The target is bacterial holo-[acyl-carrier-protein] synthase.

Target sequence: MRRVCYNNTIMTVKGIGIDIAETKRFFPFSKDRENRFLVSNFSKGELDYCFSFHDPTEHLAGTFAAKEAVVKAIGNQKLLQSTIEIRREKSGMPSVWIANKKQKSIFISISHTKDIATSIAIQQK

Starting minibinder sequence: SEPLTITLYVRSAEDAEAVIRAVTELVRELRARGFDSPVIIRINGREIRVDPDDEESIERLGEAILRILRQ

This is the structural model for those sequences.
């Protein structure tokens, strides 16, 4: 992949992934933090964040979509979305963690309405 | 209904084709799922408004994104 200096920053995109999740898929889990699907697919920190909201549904969908988008951006067929952790700063800014290491080269955008959640993940060099 | 805003920072025009493909795929998937609200694509601080129900607006996404990334 050829590097191009833009804005005096040397950056290349190594991979991009997208995912879309319907929020209604997560409504059945929004009342039971101990649900087996949630415990199996989300970290404690992710659940702490999502359930800090009165209605965690959109945040569960957005977090799930972000993990799937990251898997697609990396493109490693052995990588499981459940091993990816999306952490939020106090501002709500998301960051990507794998094996308890922050992935500084992976950027994500998480967006949702009451009906749908989307994420784009960009892996840069 | 409220628009969905998707924000990206892309620093290399060399990767424009991959970015365009990903964004276009996302918008077409939203359309396929019946999402009918406007989508705002914000790339490097500049915005493109696209309507998933309007195939011509989707087809013009590539040129709009290229224009932004060639800055």
């Amino acid at each position: 992949m050829r590097r191009v200096c833009y804005n005096n920053t040397i950056m290349t995109v190594k991979g991009i992934g997208i995912d879309i999740a319907e929020t209604k898929r997560f409504f059945p889990f929004s009342k039971d933090r101990e649900n087996r699907f949630l415990v199996s697919n989300f970290s404690k920190g992710e659940l702490d964040y999502c359930f800090s909201f009165h209605d965690p549904t959109e945040h569960l969908a957005g977090t799930f979509a972000a993990k799937e988008a990251v898997v697609k951006a990396i493109g490693n067929q052995k990588l499981l979305q459940s091993t990816i952790e999306i952490r939020r700063e106090k501002s709500g800014m998301p960051s990507v963690w794998i094996a308890n290491k922050k992935q500084k080269s992976i950027f994500i955008s998480i967006s949702h309405t009451k009906d749908i959640a989307t994420s784009i993940a960009i892996q840069q060099k | 209904s409220e628009p969905l805003t998707i924000t990206l920072y892309v620093r290399s025009a060399e990767d424009a084709e991959a970015v365009i493909r990903a964004v276009t795929e996302l918008v077409r998937e939203l359309r396929a799922r019946g999402f009918d609200s406007p989508v705002i694509i914000r790339i490097n601080g500049r915005e493109i408004r696209v309507d998933p129900d309007d195939e011509e607006s989707i087809e013009r996404l590539g040129e709009a994104i290229l224009r932004i990334l060639r800055q």

Every structure and outcome described here was computed rather than measured.

## Round 1: positions 4, 19 and 26

The starting binder, the first working design, received L to M at position 4, V to A at position 19 and L to Y at position 26. Its L4 had packed against target S111, H112 and T118, V19 had grazed target I16, and L26 had rested on target I18, I20, T118 and I120.

Against the working design, the variant was predicted to bind more weakly and was dropped. It had no reliable placement on the target. A bulky, polar tyrosine may have suited the hydrophobic patch poorly, but no mutation could be singled out.

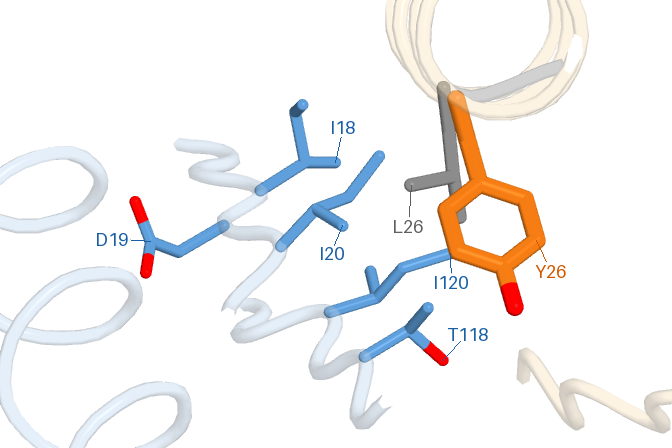
L to Y at position 26 is overlaid on the earlier pose near target I18, I20, T118 and I120, with the old side chain gray, the new one orange and target residues blue. Each close-up shows one of several predicted models, with close polar atoms joined by dashes; the description keeps to bonds found in a majority of the models.

## Round 2: positions 26 and 57

Next came L to A at position 26 and S to E at position 57. Binder L26 had covered the isoleucine-rich patch, while S57, on the second helix, had no lasting target contact.

According to the structural model, the pair decreased binding, and it was discarded. Again no dependable pose emerged. Alanine probably left the patch poorly filled, although the glutamate was not tested separately.

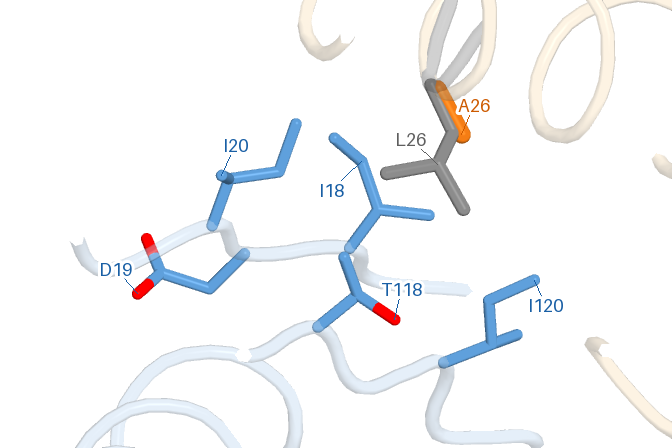
L to A at position 26 is overlaid on the earlier pose near target I18, I20, T118 and I120.

## Round 3: positions 7, 30 and 33

The mutations were T to N at position 7, L to F at position 30 and R to K at position 33. The backbone of binder T7 had hydrogen-bonded to target S109. Binder L30 had touched target I20 and I116, and R33 also lay against that I20.

Predicted binding went down, so the working design stood. The resulting complex was too uncertain to reveal contacts or a cause.

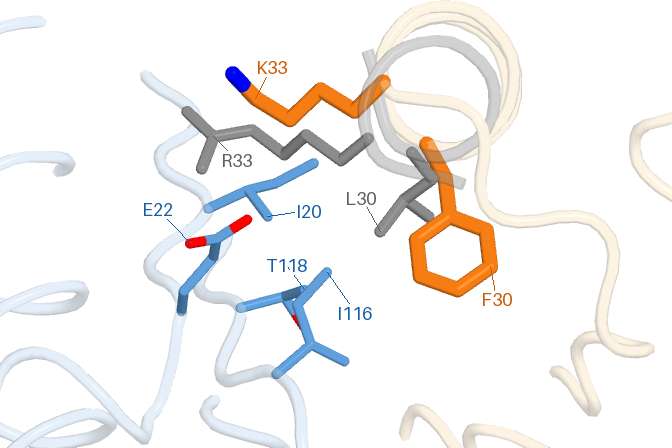
L to F at position 30 and R to K at position 33 appear with target I20, E22, I116 and T118.

## Round 4: position 6

The mutation was I to F at position 6, on the binder's first strand. The isoleucine had only brushed target S109, S111, T118 and I120.

Compared with the working design, predicted binding was far stronger, and this variant took its place. Binder F6 packed against all those residues and target S119. The pose shifted, and binder F35 gained contact with target E22. The aromatic ring apparently filled space that isoleucine had left open over the target's strands.

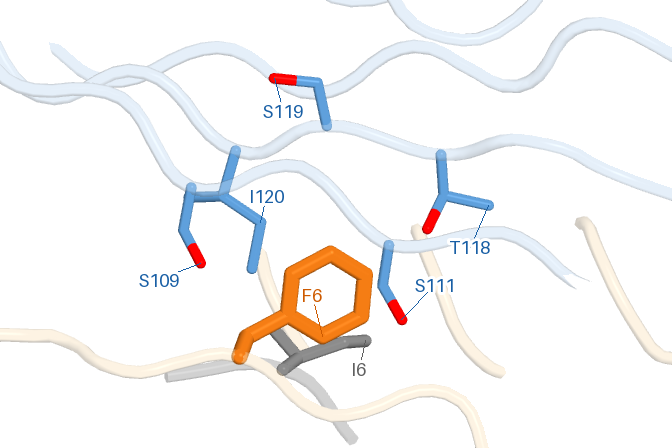
I to F at position 6 appears with target S109, S111, T118, S119 and I120.

## Round 5: position 4

This round made L to I at position 4. In the current pose, the leucine lay against target S111, H112, T113 and I116.

The structural model indicated a large decrease in binding, and leucine stayed. Binder I4 retained only target I116, which binder L30 no longer touched. Isoleucine branches closer to the backbone than leucine, so it likely had the wrong shape despite being equally large.

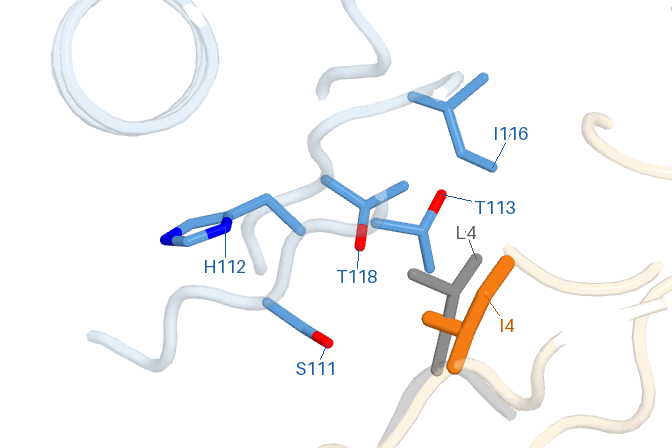
L to I at position 4 appears with target S111, H112, T113, I116 and T118.

## Round 6: position 13

The binder's first helix received A to N at position 13, where alanine had made no persistent target contact.

Predicted binding went down sharply, and the mutation was rejected. Asparagine made no persistent contact either. Binder A18 picked up target I16, while binder D15 lost target T12 and binder L30 lost target I116. Direct contacts did not explain the drop, though asparagine's low helix propensity may have mattered.

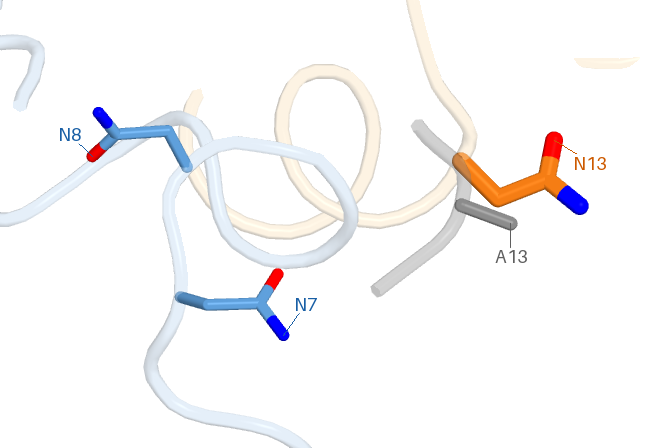
A to N at position 13 appears with target N7 and N8.

## Round 7: positions 4 and 15

L to Q at position 4 was paired with D to H at position 15. Binder L4 had contacted target S111, H112, T113 and I116. Binder D15 had touched target T12 and V13 and hydrogen-bonded to the latter's backbone.

Relative to the working design, predicted binding was much weaker, with no trustworthy pose, and neither mutation was kept. Losing leucine's nonpolar packing, aspartate's hydrogen bond or both could have been responsible.

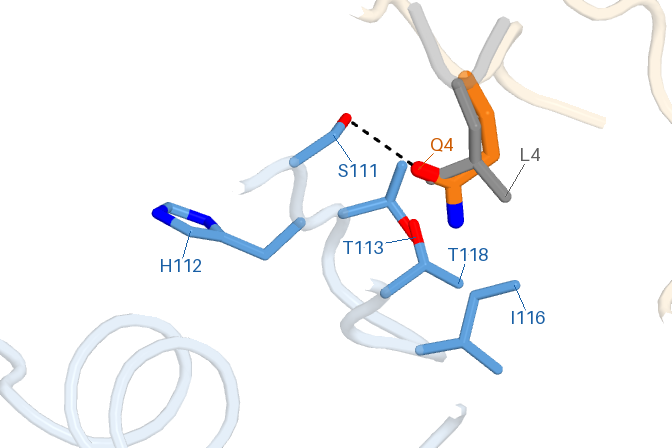
L to Q at position 4 appears with target S111, H112, T113, I116 and T118.

## Round 8: positions 29 and 35

The mutations were E to R at position 29 and F to V at position 35. Binder E29 had rested on target I20, and F35, in a loop, on target E22, D115 and I116.

According to the model, the pair increased binding, and both entered the working design. Binder R29 reached target I18 as well as I20, despite the nearby positive charge of target K72, while V35 kept only target I116. Binder R11 gained contact with target T12 and a hydrogen bond to target Q124, and binder S12 bonded to the backbone of target I10. Binder L4 and L30 lost target I116, and F6 lost target S119. Arginine's long aliphatic stem may have covered the isoleucines better, but neither mutation was isolated.

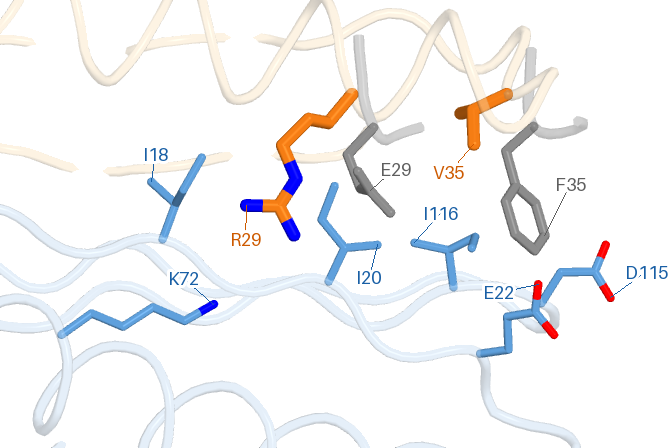
E to R at position 29 and F to V at position 35 appear with target I18, I20, E22, K72, D115 and I116.

## Round 9: position 70

Near the end of the binder's second helix came R to S at position 70. The arginine had no regular partner on the target.

Predicted binding stayed about level, and the working design was unchanged. Serine found no partner either, suggesting that this position contributed little.

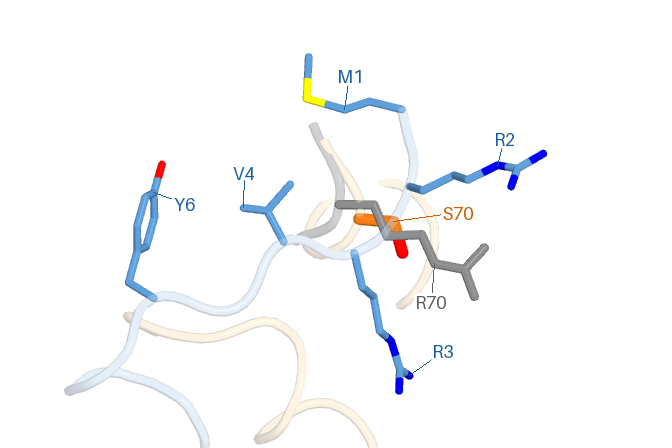
R to S at position 70 appears with target M1, R2, R3, V4 and Y6.

## Round 10: positions 6 and 11

This round combined F to T at position 6 with R to Y at position 11. Binder F6 had covered target S109, S111, T118 and I120. Binder R11 had touched target T12 and hydrogen-bonded to target Q124 and the backbone of K125.

Set against the working design, the variant was predicted to be weaker and was abandoned. Binder T6 reached only target I120, and Y11 lay on target V4 without the hydrogen bonds. Binder L4 and L30 gained contacts, while S12 and E14 lost some. A smaller side chain at position 6 plausibly hurt, consistent with round 4, but the lost bonds could also have counted.

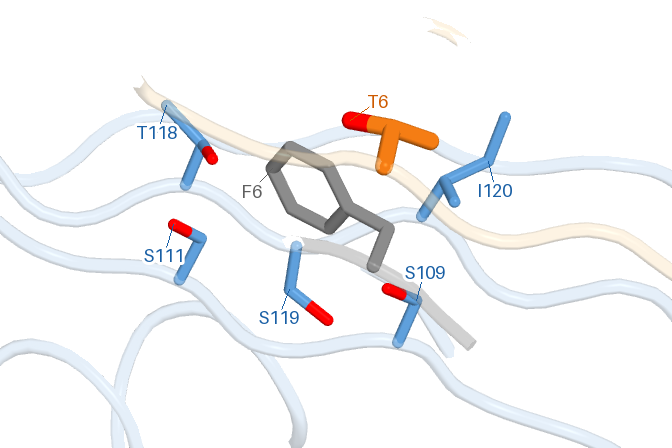
F to T at position 6 appears with target S109, S111, T118, S119 and I120.

## Round 11: position 25

The mutation was E to Q at position 25, where the binder's glutamate had leaned on target I18.

The model left binding essentially unaffected, and glutamate was retained. Glutamine only skimmed target I18, so neither close packing nor negative charge seemed essential here.

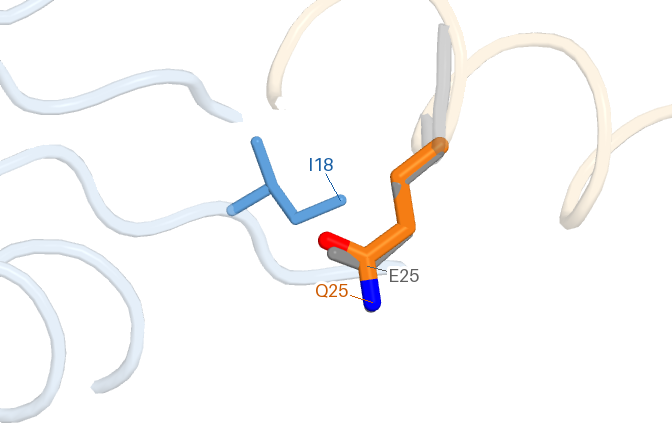
E to Q at position 25 appears with target I18.

## Round 12: positions 9, 30 and 66

The binder received Y to W at position 9, L to F at position 30 and L to A at position 66. Its Y9 had made a backbone hydrogen bond to target Q124, L30 had touched target I20, and L66 had no consistent target contact.

Predicted binding went down, and the set was dropped. Binder W9 kept the bond and F30 added target I116 and T118, although binder E14 lost target I10. These contacts did not readily explain the decline. Alanine at position 66 might have loosened the binder's own core.

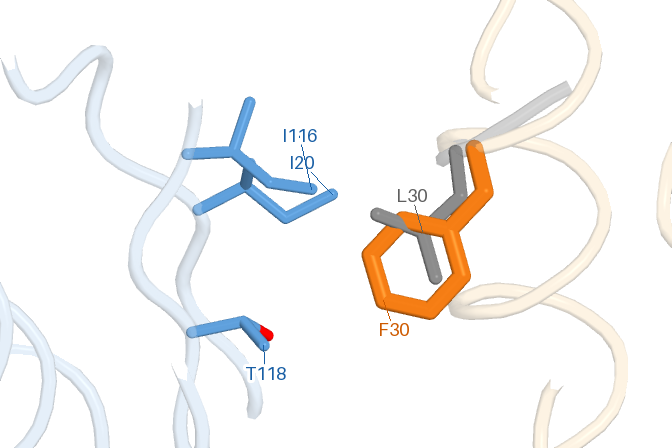
L to F at position 30 appears with target I20, I116 and T118.

## Round 13: positions 4 and 25

L to V at position 4 came with E to I at position 25. Binder L4 had packed against target S111, H112, T113 and T118, and E25 against target I18.

Versus the working design, predicted binding was far weaker, and both were discarded. Binder I25 still met target I18, but V4 scarcely reached target S111, T113 and T118. Binder F6 lost target I120, R11 lost target T12, and Y9 lost its backbone bond. Short, branched valine was the likelier cause, given round 5, though it was not tested alone.

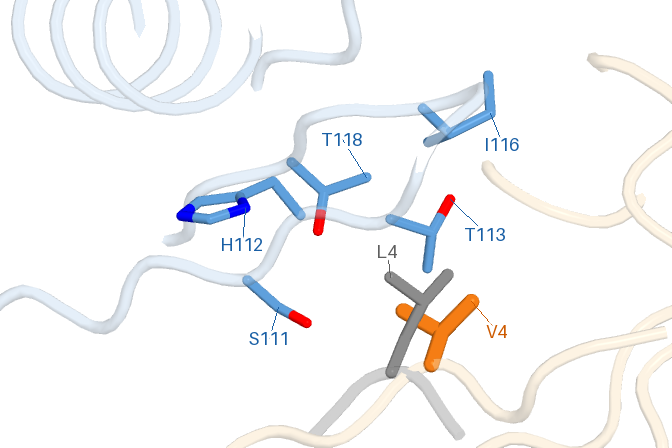
L to V at position 4 appears with target S111, H112, T113, I116 and T118.

## Round 14: position 26

The mutation was L to I at position 26, where the binder's leucine had sat on target I18, I20 and I120.

In the model, binding decreased greatly, so leucine remained. Isoleucine touched the same residues, but the pose shifted. Binder F6 lost target S109, R11 lost target T12, and Y9 lost its bond to target Q124. The different branching probably reseated the helix at the expense of distant contacts.

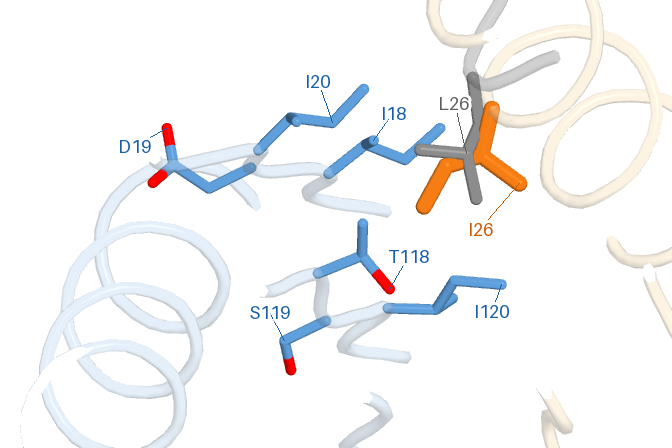
L to I at position 26 appears with target I18, I20, T118 and I120.

## Round 15: position 8

The binder's first strand received L to I at position 8. The leucine had contacted target I120 and I122.

Predicted binding held roughly steady, and the mutation was not adopted. Binder I8 kept only target I122. This site seemed less particular about shape than positions 4 and 26.

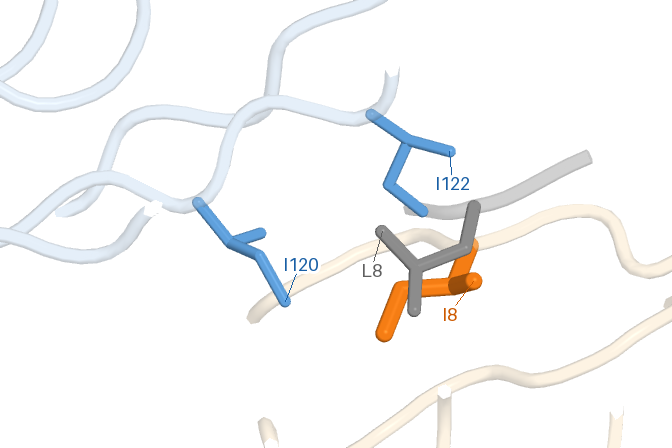
L to I at position 8 appears with target I120 and I122.

## Round 16: position 14

The mutation was E to W at position 14, on the binder's first helix. The glutamate had lain against target T9, I10 and M11.

Beside the working design, the variant was predicted to be much weaker and was rejected. Tryptophan packed against target V13, F107, I122 and Q124, hydrogen-bonding to the last. The pose moved, and binder A18 gained target V13, but binder F6 lost target I120 and L8 lost both target I120 and I122. The large ring apparently gained its contacts by displacing the binder's strand.

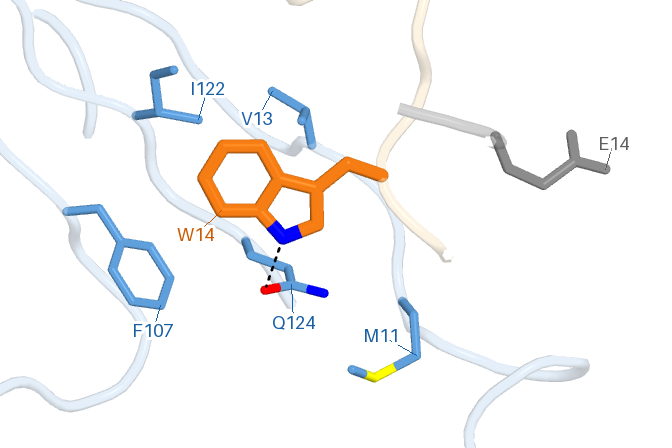
E to W at position 14 appears with target M11, V13, F107, I122 and Q124, with the old binder overlaid on the new pose.

## Round 17: positions 7, 19 and 20

The mutations were T to F at position 7, V to L at position 19 and I to T at position 20. Binder T7 had bonded through its backbone to target S109, V19 had grazed target I16, and I20 had no stable target contact.

According to the structural model, the set increased binding, and it was carried forward. Binder F7 preserved the backbone bond, L19 packed against target I16, and T20 remained without a steady partner. Binder F6 regained target S119, while R11 lost target T12 and its bond to Q124, and S12 lost its bond to target I10. Leucine's longer reach offered a plausible explanation, but the credit could not be divided.

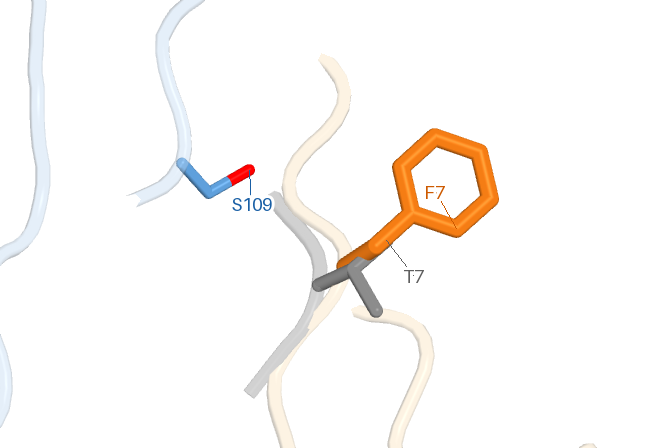
T to F at position 7 appears with target S109.

## What the predictions favored

The round 17 design was the best overall, with a confidently modelled interface and far stronger predicted binding than the start. It carried F6, F7, L19, T20, R29 and V35.

Final sequence: SEPLTFFLYVRSAEDAEALTRAVTELVRRLRARGVDSPVIIRINGREIRVDPDDEESIERLGEAILRILRQ

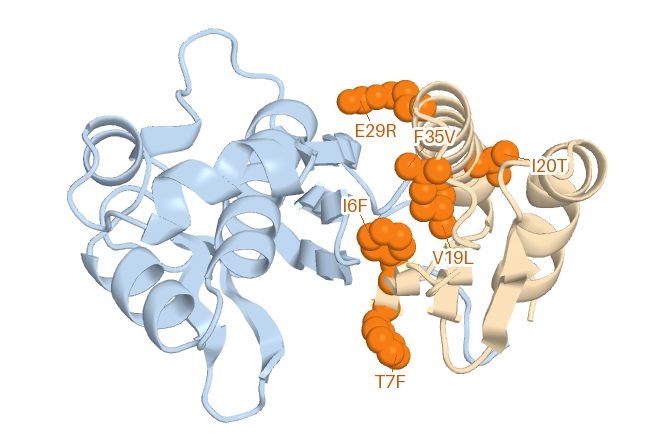
The final complex shows the target in pale blue, the binder in pale orange and side chains that differ from the start as orange spheres.

The predictions favored a binder strand and the following loop making backbone hydrogen bonds from positions 5, 7 and 9 to target S111, S109 and Q124. Along that strand, they preferred leucine at position 4, against target S111, H112, T113 and I116, and phenylalanine at position 6, over target S109, S111 and T118 to I120. Position 8 accepted leucine or isoleucine.

On the binder's first helix, the favored arrangement placed L19 and A22 on target I16, L26 on target I18, I20, T118 and I120, and L30 and the long R29 on target I20. At its ends, binder D15 hydrogen-bonded to the backbone of target V13, and binder R33 formed a salt bridge with target E22. Support for L19 and R29 came only from combined mutations.

The predictions disfavored side chains branched near the backbone at binder positions 4 and 26, asparagine at 13 and tryptophan at 14. Overall, they favored filling gaps over the target's strands with nonpolar side chains shaped to preserve the packing already in place.